# Designing a minibinder for a DUF4138 protein

The target is a DUF4138 domain-containing protein from Flavobacteriaceae.

Target sequence: MSKIYLLTIVFFSSLSFLSAQEIQIDTVKIGDKLIIGQPSSNSFIHIDIPRNNFVIKRGGLPNISSLQNQQVMVTDISYGKSTVVTFKNVSGKKFFKVYKTFSTNLDKALETGELMLHKSKV

Starting binder sequence: SEEEIKQLTLYIYTLQYLIRRKTMETIRELEKGNFKKAYELNQEAIKATKRLPEKKGELVEAVIEFNN

Predicted starting complex, target first:
Amino acid sequence: MSKIYLLTIVFFSSLSFLSAQEIQIDTVKIGDKLIIGQPSSNSFIHIDIPRNNFVIKRGGLPNISSLQNQQVMVTDISYGKSTVVTFKNVSGKKFFKVYKTFSTNLDKALETGELMLHKSKV
Amino acid sequence: SEEEIKQLTLYIYTLQYLIRRKTMETIRELEKGNFKKAYELNQEAIKATKRLPEKKGELVEAVIEFNN
């Protein structure tokens, strides 16, 4: 009996919040700005980073910390079972001096903090 | 540090966005009768929700330390 009353209270409280949110939340789209955040470990797991030896062979500098806090812009989105975004540095500079874009599973990168929203987006 | 506060704030904001979007998508799939997909989307929302208390606690600690 008490569980039923608690469920009813939580249910009505949830409906009140849903009713108050009439504005639809925007999805991430091409041209949106994001911020590269923190790697999940020693490197990014979800942002697709080339191996260090591949970067060096192309004449690049594989400095993971150089990516952190960089402002990026979405250049392409692939929809399907997951949303994969491709992005470039807003400055126009290449990542590691040699890569124009990187890609990631958007929701996994957002959930782990490898990508973050730019505050002006919302 | 000030930088830590800024990054934690952006990450908490990002998590809250993700939770709201996944919740909205769950409701839309429920309305379509896509119950398996709705369940999967809701599980993703729950996973993001479980990260919030730790990160909010870290933010509070960082603010206290910055003001000391």
């Amino acid at each position: 009996m008490s569980k039923i009353y608690l469920l009813t209270i939580v249910f009505f409280s949830s409906l009140s919040f849903l009713s108050a949110q009439e504005i639809q939340i925007d999805t991430v789209k091409i041209g949106d700005k994001l911020i590269i955040g923190q790697p999940s470990s020693n490197s990014f797991i979800h942002i697709d980073i080339p191996r260090n030896n591949f970067v060096i062979k192309r004449g690049g500098l594989p400095n993971i910390s150089s990516l952190q806090n960089q402002q990026v812009m979405v250049t392409d989105i692939s929809y399907g079972k997951s949303t994969v975004v491709t992005f470039k540095n807003v400055s126009g500079k290449k990542f590691f001096k040699v890569y124009k874009t990187f890609s990631t599973n958007l929701d996994k990168a957002l959930e782990t903090g490898e990508l973050m929203l730019h505050k002006s987006k919302v | 540090s000030e930088e830590e506060i800024k990054q934690l704030t952006l990450y908490i904001y990002t998590l809250q966005y993700l939770i709201r979007r996944k919740t909205m998508e769950t409701i839309r799939e429920l309305e379509k009768g896509n119950f398996k997909k709705a369940y999967e989307l809701n599980q993703e929302a729950i996973k993001a929700t479980k990260r919030l208390p730790e990160k909010k606690g870290e933010l509070v600690e960082a603010v206290i330390e910055f003001n000391n």

Every structure here, and the effect of every sequence change, comes from a predictive model and not from measurement.

## The two binder helices around target E111

What does Q7R/L18I do to the starting design? On the binder's first helix, Q7 hydrogen-bonds to target Q38 and N69, while L18 rests against target D107, L110 and E111. The predicted effect is negative. R7 keeps Q38 and reaches M116 but loses N69, and I18 retains only L110. Isoleucine branches closer to the backbone and may cover this patch less well, though either replacement could be responsible.

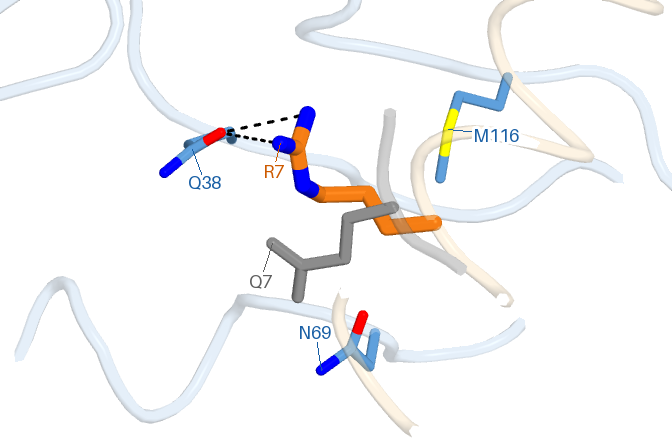
Q7R beside target Q38, N69 and M116, with the old side chain gray, the new one orange and target residues blue. Each close-up shows one of several predicted models, with close polar atoms joined by dashes; some don't hold up in repeat predictions, and the text doesn't count them.

How does E3L/R51D fare? Binder E3 only grazes target N69, whereas R51, on the second helix, forms a salt bridge with target E111. This candidate is less likely to bind, by the model. The binder shifts, L3 remains marginal, and D51 finds no lasting partner. Repulsion between the new aspartate and E111 is a plausible cause, although it is not tested alone.

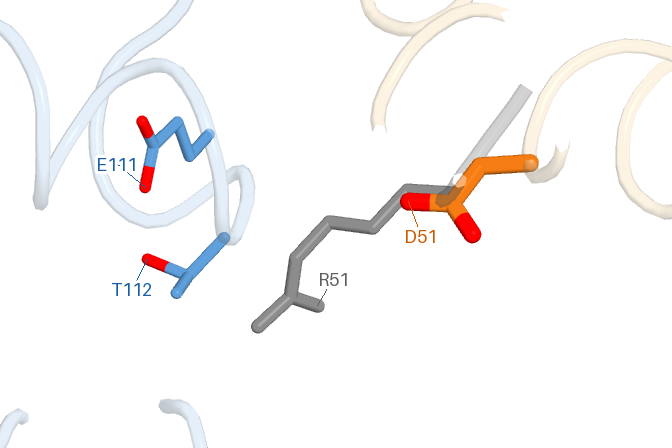
R51D near target E111 and T112.

What happens with L15A/R51Y? Binder L15 and R51 both lie against target E111, one from each helix. The pair is computed to be strongly unfavorable, and the model cannot place the binder reliably. Shrinking one neighbor of E111 while making the other an uncharged ring may spoil the fit, but there are no dependable contacts to confirm this.

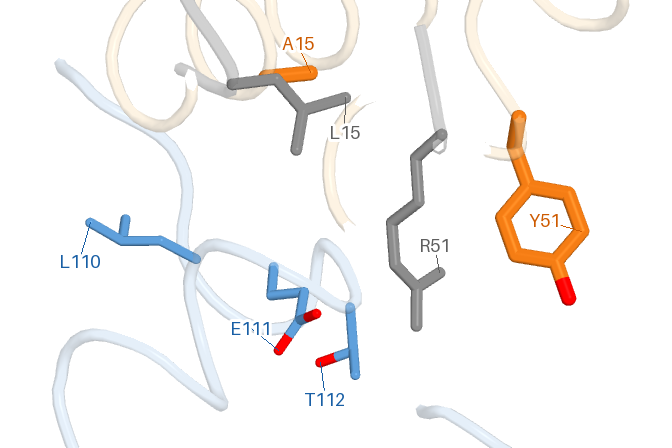
L15A/R51Y with target L110, E111 and T112.

And Y11K on its own? Binder Y11 hydrogen-bonds to the backbone of target E111 and lies across E111, T112 and G113. The predicted effect is negative, so the starting design remains the running best. In a shifted pose, K11 turns to target Q38 and M116. A flexible lysine apparently cannot stand in for a flat ring with a well-placed hydroxyl.

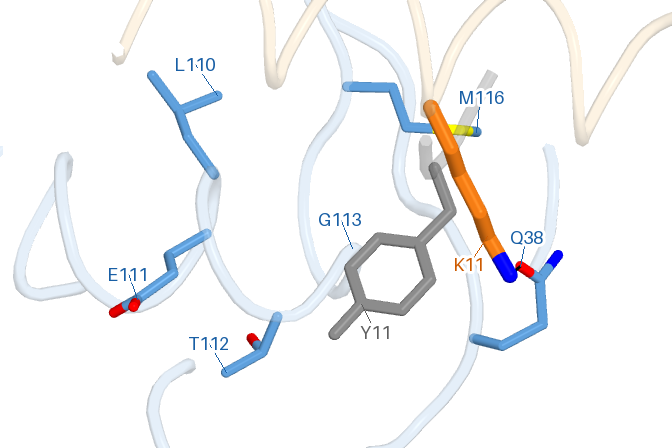
Y11K among target Q38, E111, T112, G113 and M116.

## The first helix along target L117 and I25

Where does L10R lead? Binder L10 touches target M116 and K119. By the model, this candidate is more likely to bind, and it becomes the running best. The binder settles differently, with R10 against target I35, M116 and L117, while binder R21 and M24 gain contact with target I25. Arginine has a long hydrocarbon stem, which probably lets it cover this nonpolar strand surface while its charged tip stays exposed.

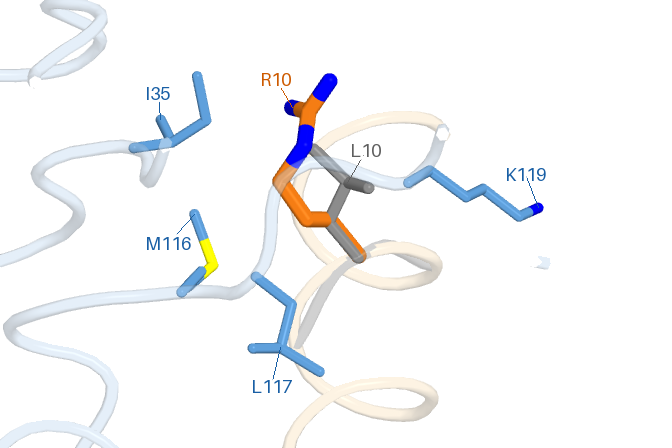
L10R with target I35, M116, L117 and K119, the old binder laid onto the new pose.

What comes of adding Y13E/R20L? In the running best, binder Y13 leans on target L117 and binder R20 on target I25. The pair is computed to be favorable, and both replacements are carried forward with L10R. The pose moves again: E13 hardly meets L117, while L20 contacts both I23 and I25. Binder R10 gains a hydrogen bond to the L117 backbone, and binder Y17 reaches target K121. Leucine is a natural match for two isoleucines, but the gain cannot be assigned to either replacement alone.

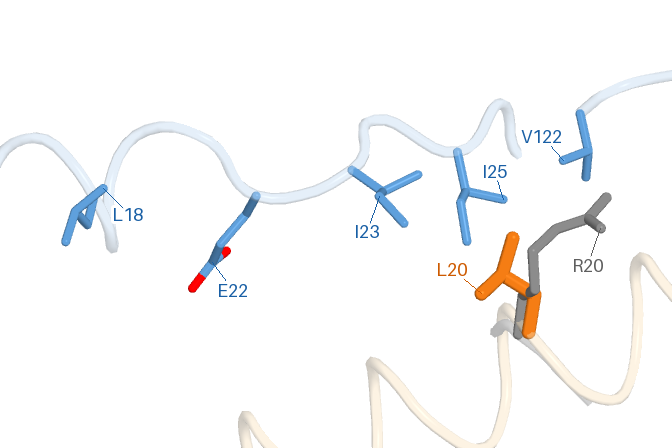
R20L beside target L18, E22, I23, I25 and V122.

How does the model respond to Y17F/L18Y? Binder Y17 touches target I25, L110, L117, K121 and V122 and hydrogen-bonds to the D26 backbone; binder L18 covers target D107, L110 and E111. The predicted effect is negative against the new running best. Y18 keeps the same partners, but F17, lacking a hydroxyl, loses the hydrogen bond and moves toward target T27 and V28. The binder shifts, and R10 loses its bond to L117. The missing hydroxyl, the bulkier residue at 18, or both may be responsible.

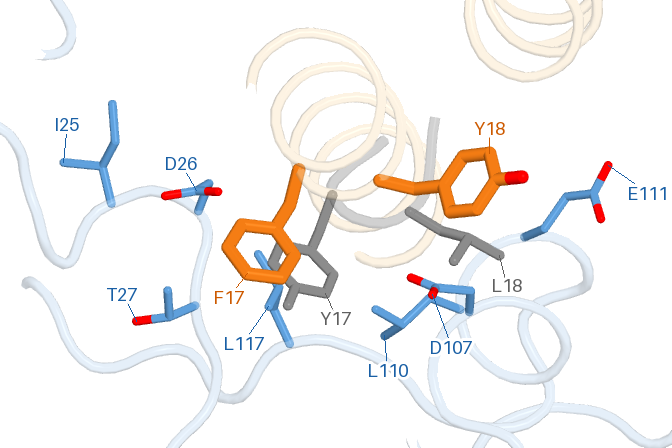
Y17F/L18Y with target I25, D26, T27, D107, L110, E111 and L117.

## The target helix from L106 to T112 and nearby loops

What is the effect of A48N? Binder A48, on the second helix, only brushes target E111. The replacement is computed to be unfavorable. N48 adds no real contact, and neighboring binder K47 no longer nestles against E111. The contacts explain little, though asparagine is generally less suited to a helix than alanine.

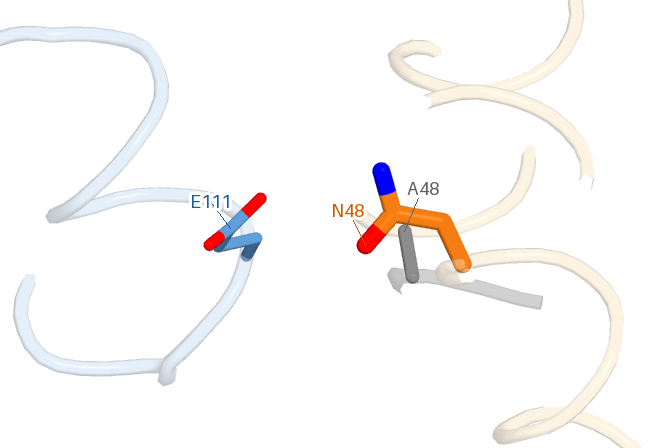
A48N next to target E111.

What about L18V/R51M? Binder L18 spans target D107, L110 and E111. In the running best, R51 touches target E111 and T112, with both a salt bridge and a backbone hydrogen bond to E111. This candidate is much less likely to bind, by the model. V18 reaches only L110, and M51 scarcely meets E111. Valine's reduced coverage echoes that of isoleucine, suggesting that early branching suits position 18 poorly, but neither is tried alone.

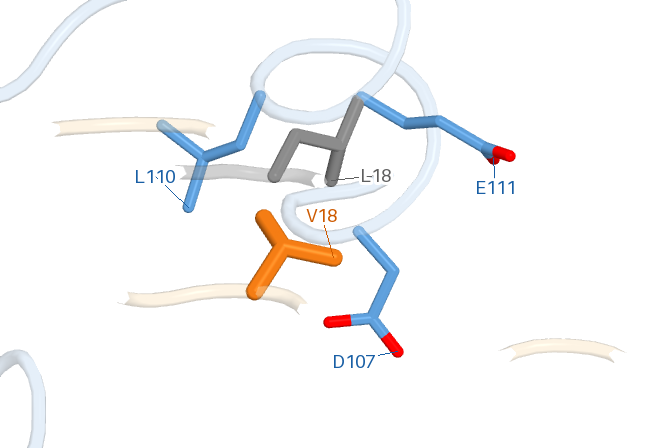
L18V against target D107, L110 and E111.

How does L20V/R21H turn out? Binder L20 sits against target I23 and I25, and binder R21 forms a salt bridge with target D107. The predicted effect is strongly negative, and no trustworthy pose emerges. Both side chains get shorter and histidine is mostly uncharged, so a nonpolar contact and a charge pair may be lost together.

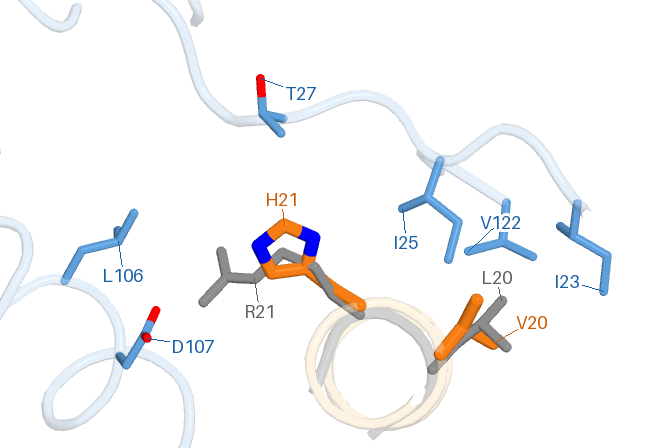
L20V/R21H laid onto the earlier design's pose, with target I23, I25, T27, L106, D107 and V122.

What does R21V do by itself? It replaces the binder arginine that pairs with target D107. The model finds the candidate less likely to bind. V21 makes only glancing contact with target I25 and T27. Binder Y17 picks up target T27 and V28, but this apparently does not make up for the salt bridge.

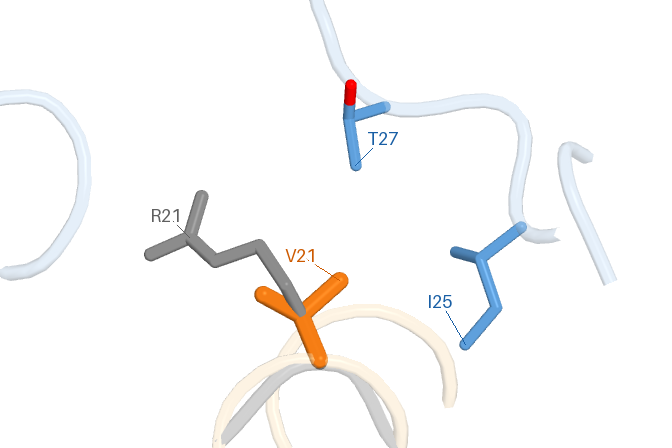
R21V near target I25 and T27, the old binder laid onto the new pose.

What follows from Y11F? Binder Y11 lies over target E111, T112 and G113, with a hydrogen bond to the E111 backbone. The change is computed to be unfavorable. F11 covers the same three residues without that bond, and binder R51 also loses its salt bridge to E111. Taken with Y11K, this suggests that the ring alone is not enough and that the hydroxyl helps hold this region in place.

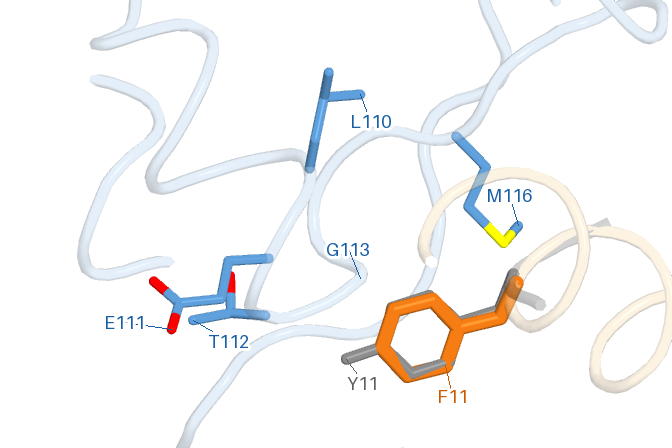
Y11F with target L110, E111, T112, G113 and M116.

How does Y11W/Y17L compare? These two binder tyrosines hydrogen-bond to the target backbone, Y11 at E111 and Y17 at D26, and each touches several other residues. The predicted effect is strongly negative, leaving the binder's position uncertain. Both hydroxyls disappear, one side chain grows and the other loses its ring; any of these changes could contribute.

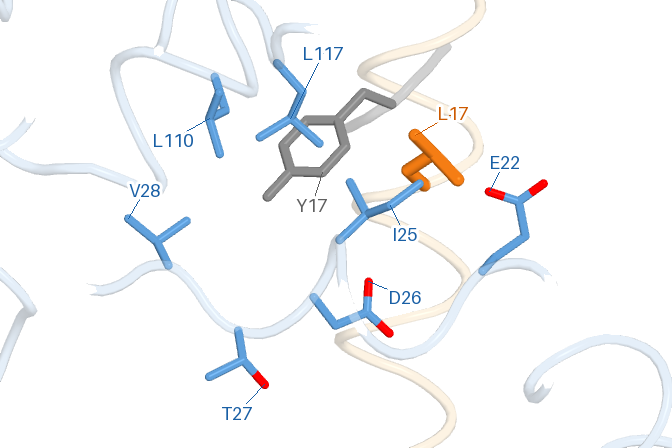
Y17L among target E22, I25, D26, T27, V28, L110 and L117.

What does the model make of L15E/R51E? Binder L15 rests on target E111, and R51 pairs with its charge. The candidate is far less likely to bind, by the model, which offers no reliable pose. Two new glutamates beside E111 would be expected to repel it, in keeping with the result for the candidate containing R51D.

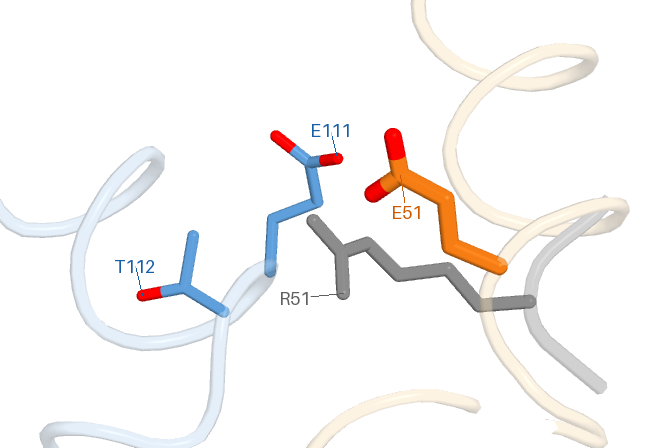
R51E laid onto the earlier design's pose, with target E111 and T112.

How does R21M fare? The binder's salt bridge to target D107 is again at stake, this time with a long, neutral replacement. It is computed to be strongly unfavorable. M21 lies against target I25 and T27, while binder L18 loses contact with target L110. Since valine also does poorly, position 21 seems to need its positive charge; why methionine does worse is not clear from the contacts.

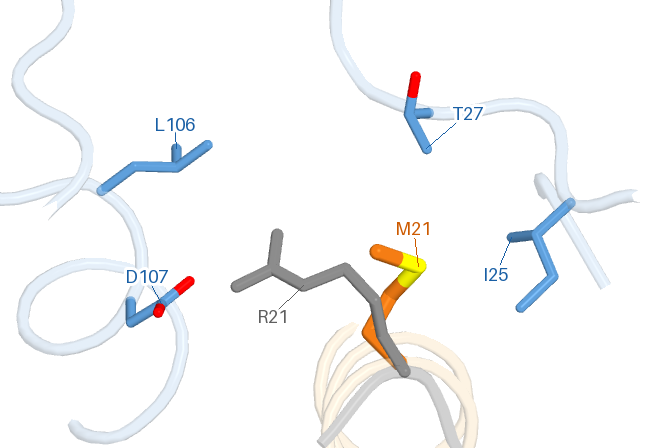
R21M with target I25, T27, L106 and D107.

And what of R51I? Binder R51 touches target E111 and T112, holding E111 by a salt bridge and a backbone hydrogen bond. The predicted effect is about neutral, and the running best keeps its arginine. I51 has only faint contact with E111, so those bonds appear dispensable, perhaps because binder K47 still pairs with it. The earlier losses involving position 51 may therefore reflect the particular side chains introduced or the accompanying replacements, more than the missing arginine.

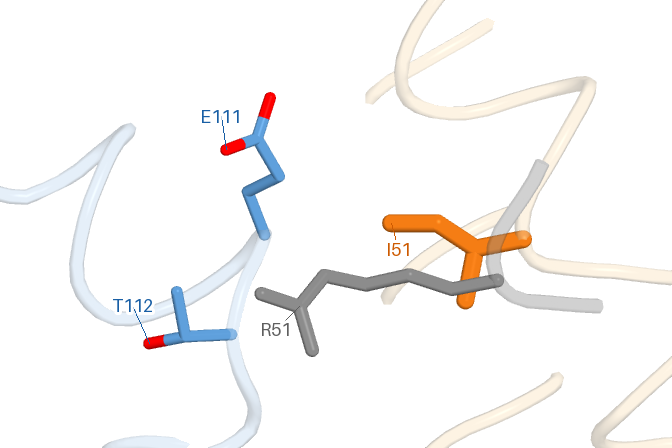
R51I beside target E111 and T112.

## The interface as a whole

The overall best design carries L10R/Y13E/R20L. The model places it confidently and finds it far more likely to bind than the starting design.

Final binder sequence: SEEEIKQLTRYIETLQYLILRKTMETIRELEKGNFKKAYELNQEAIKATKRLPEKKGELVEAVIEFNN

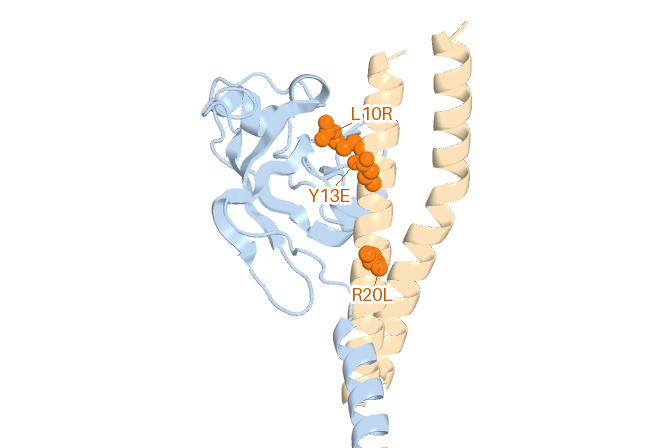
The final complex, target pale blue and binder pale orange, with side chains that differ from the start as orange spheres.

The predictions favor a binder whose first helix carries most of the interface. They prefer arginine at binder position 10, along target I35, M116 and L117, and tyrosine at 11, where ring and hydroxyl both meet target E111. They also favor arginine at 21, opposite target D107. Single replacements support each of these choices.

Evidence from paired replacements points, less firmly, to tyrosine at binder position 17 for the target D26 backbone and its nonpolar surroundings. It also supports leucine at 15 and 18 against the target helix, and leucine at 20 against target I23 and I25, introduced together with glutamate at 13. Binder T14 bonds to the target L117 backbone, and binder K22 and K47 pair with target D107 and E111 respectively, but none of the three is varied.

On the binder's second helix, the predictions prefer alanine to asparagine at 48 and accept either arginine or isoleucine at 51. They argue against new acidic side chains facing target E111, neutral residues at binder position 21, valine or isoleucine at 18, and giving up the hydroxyl of either Y11 or Y17.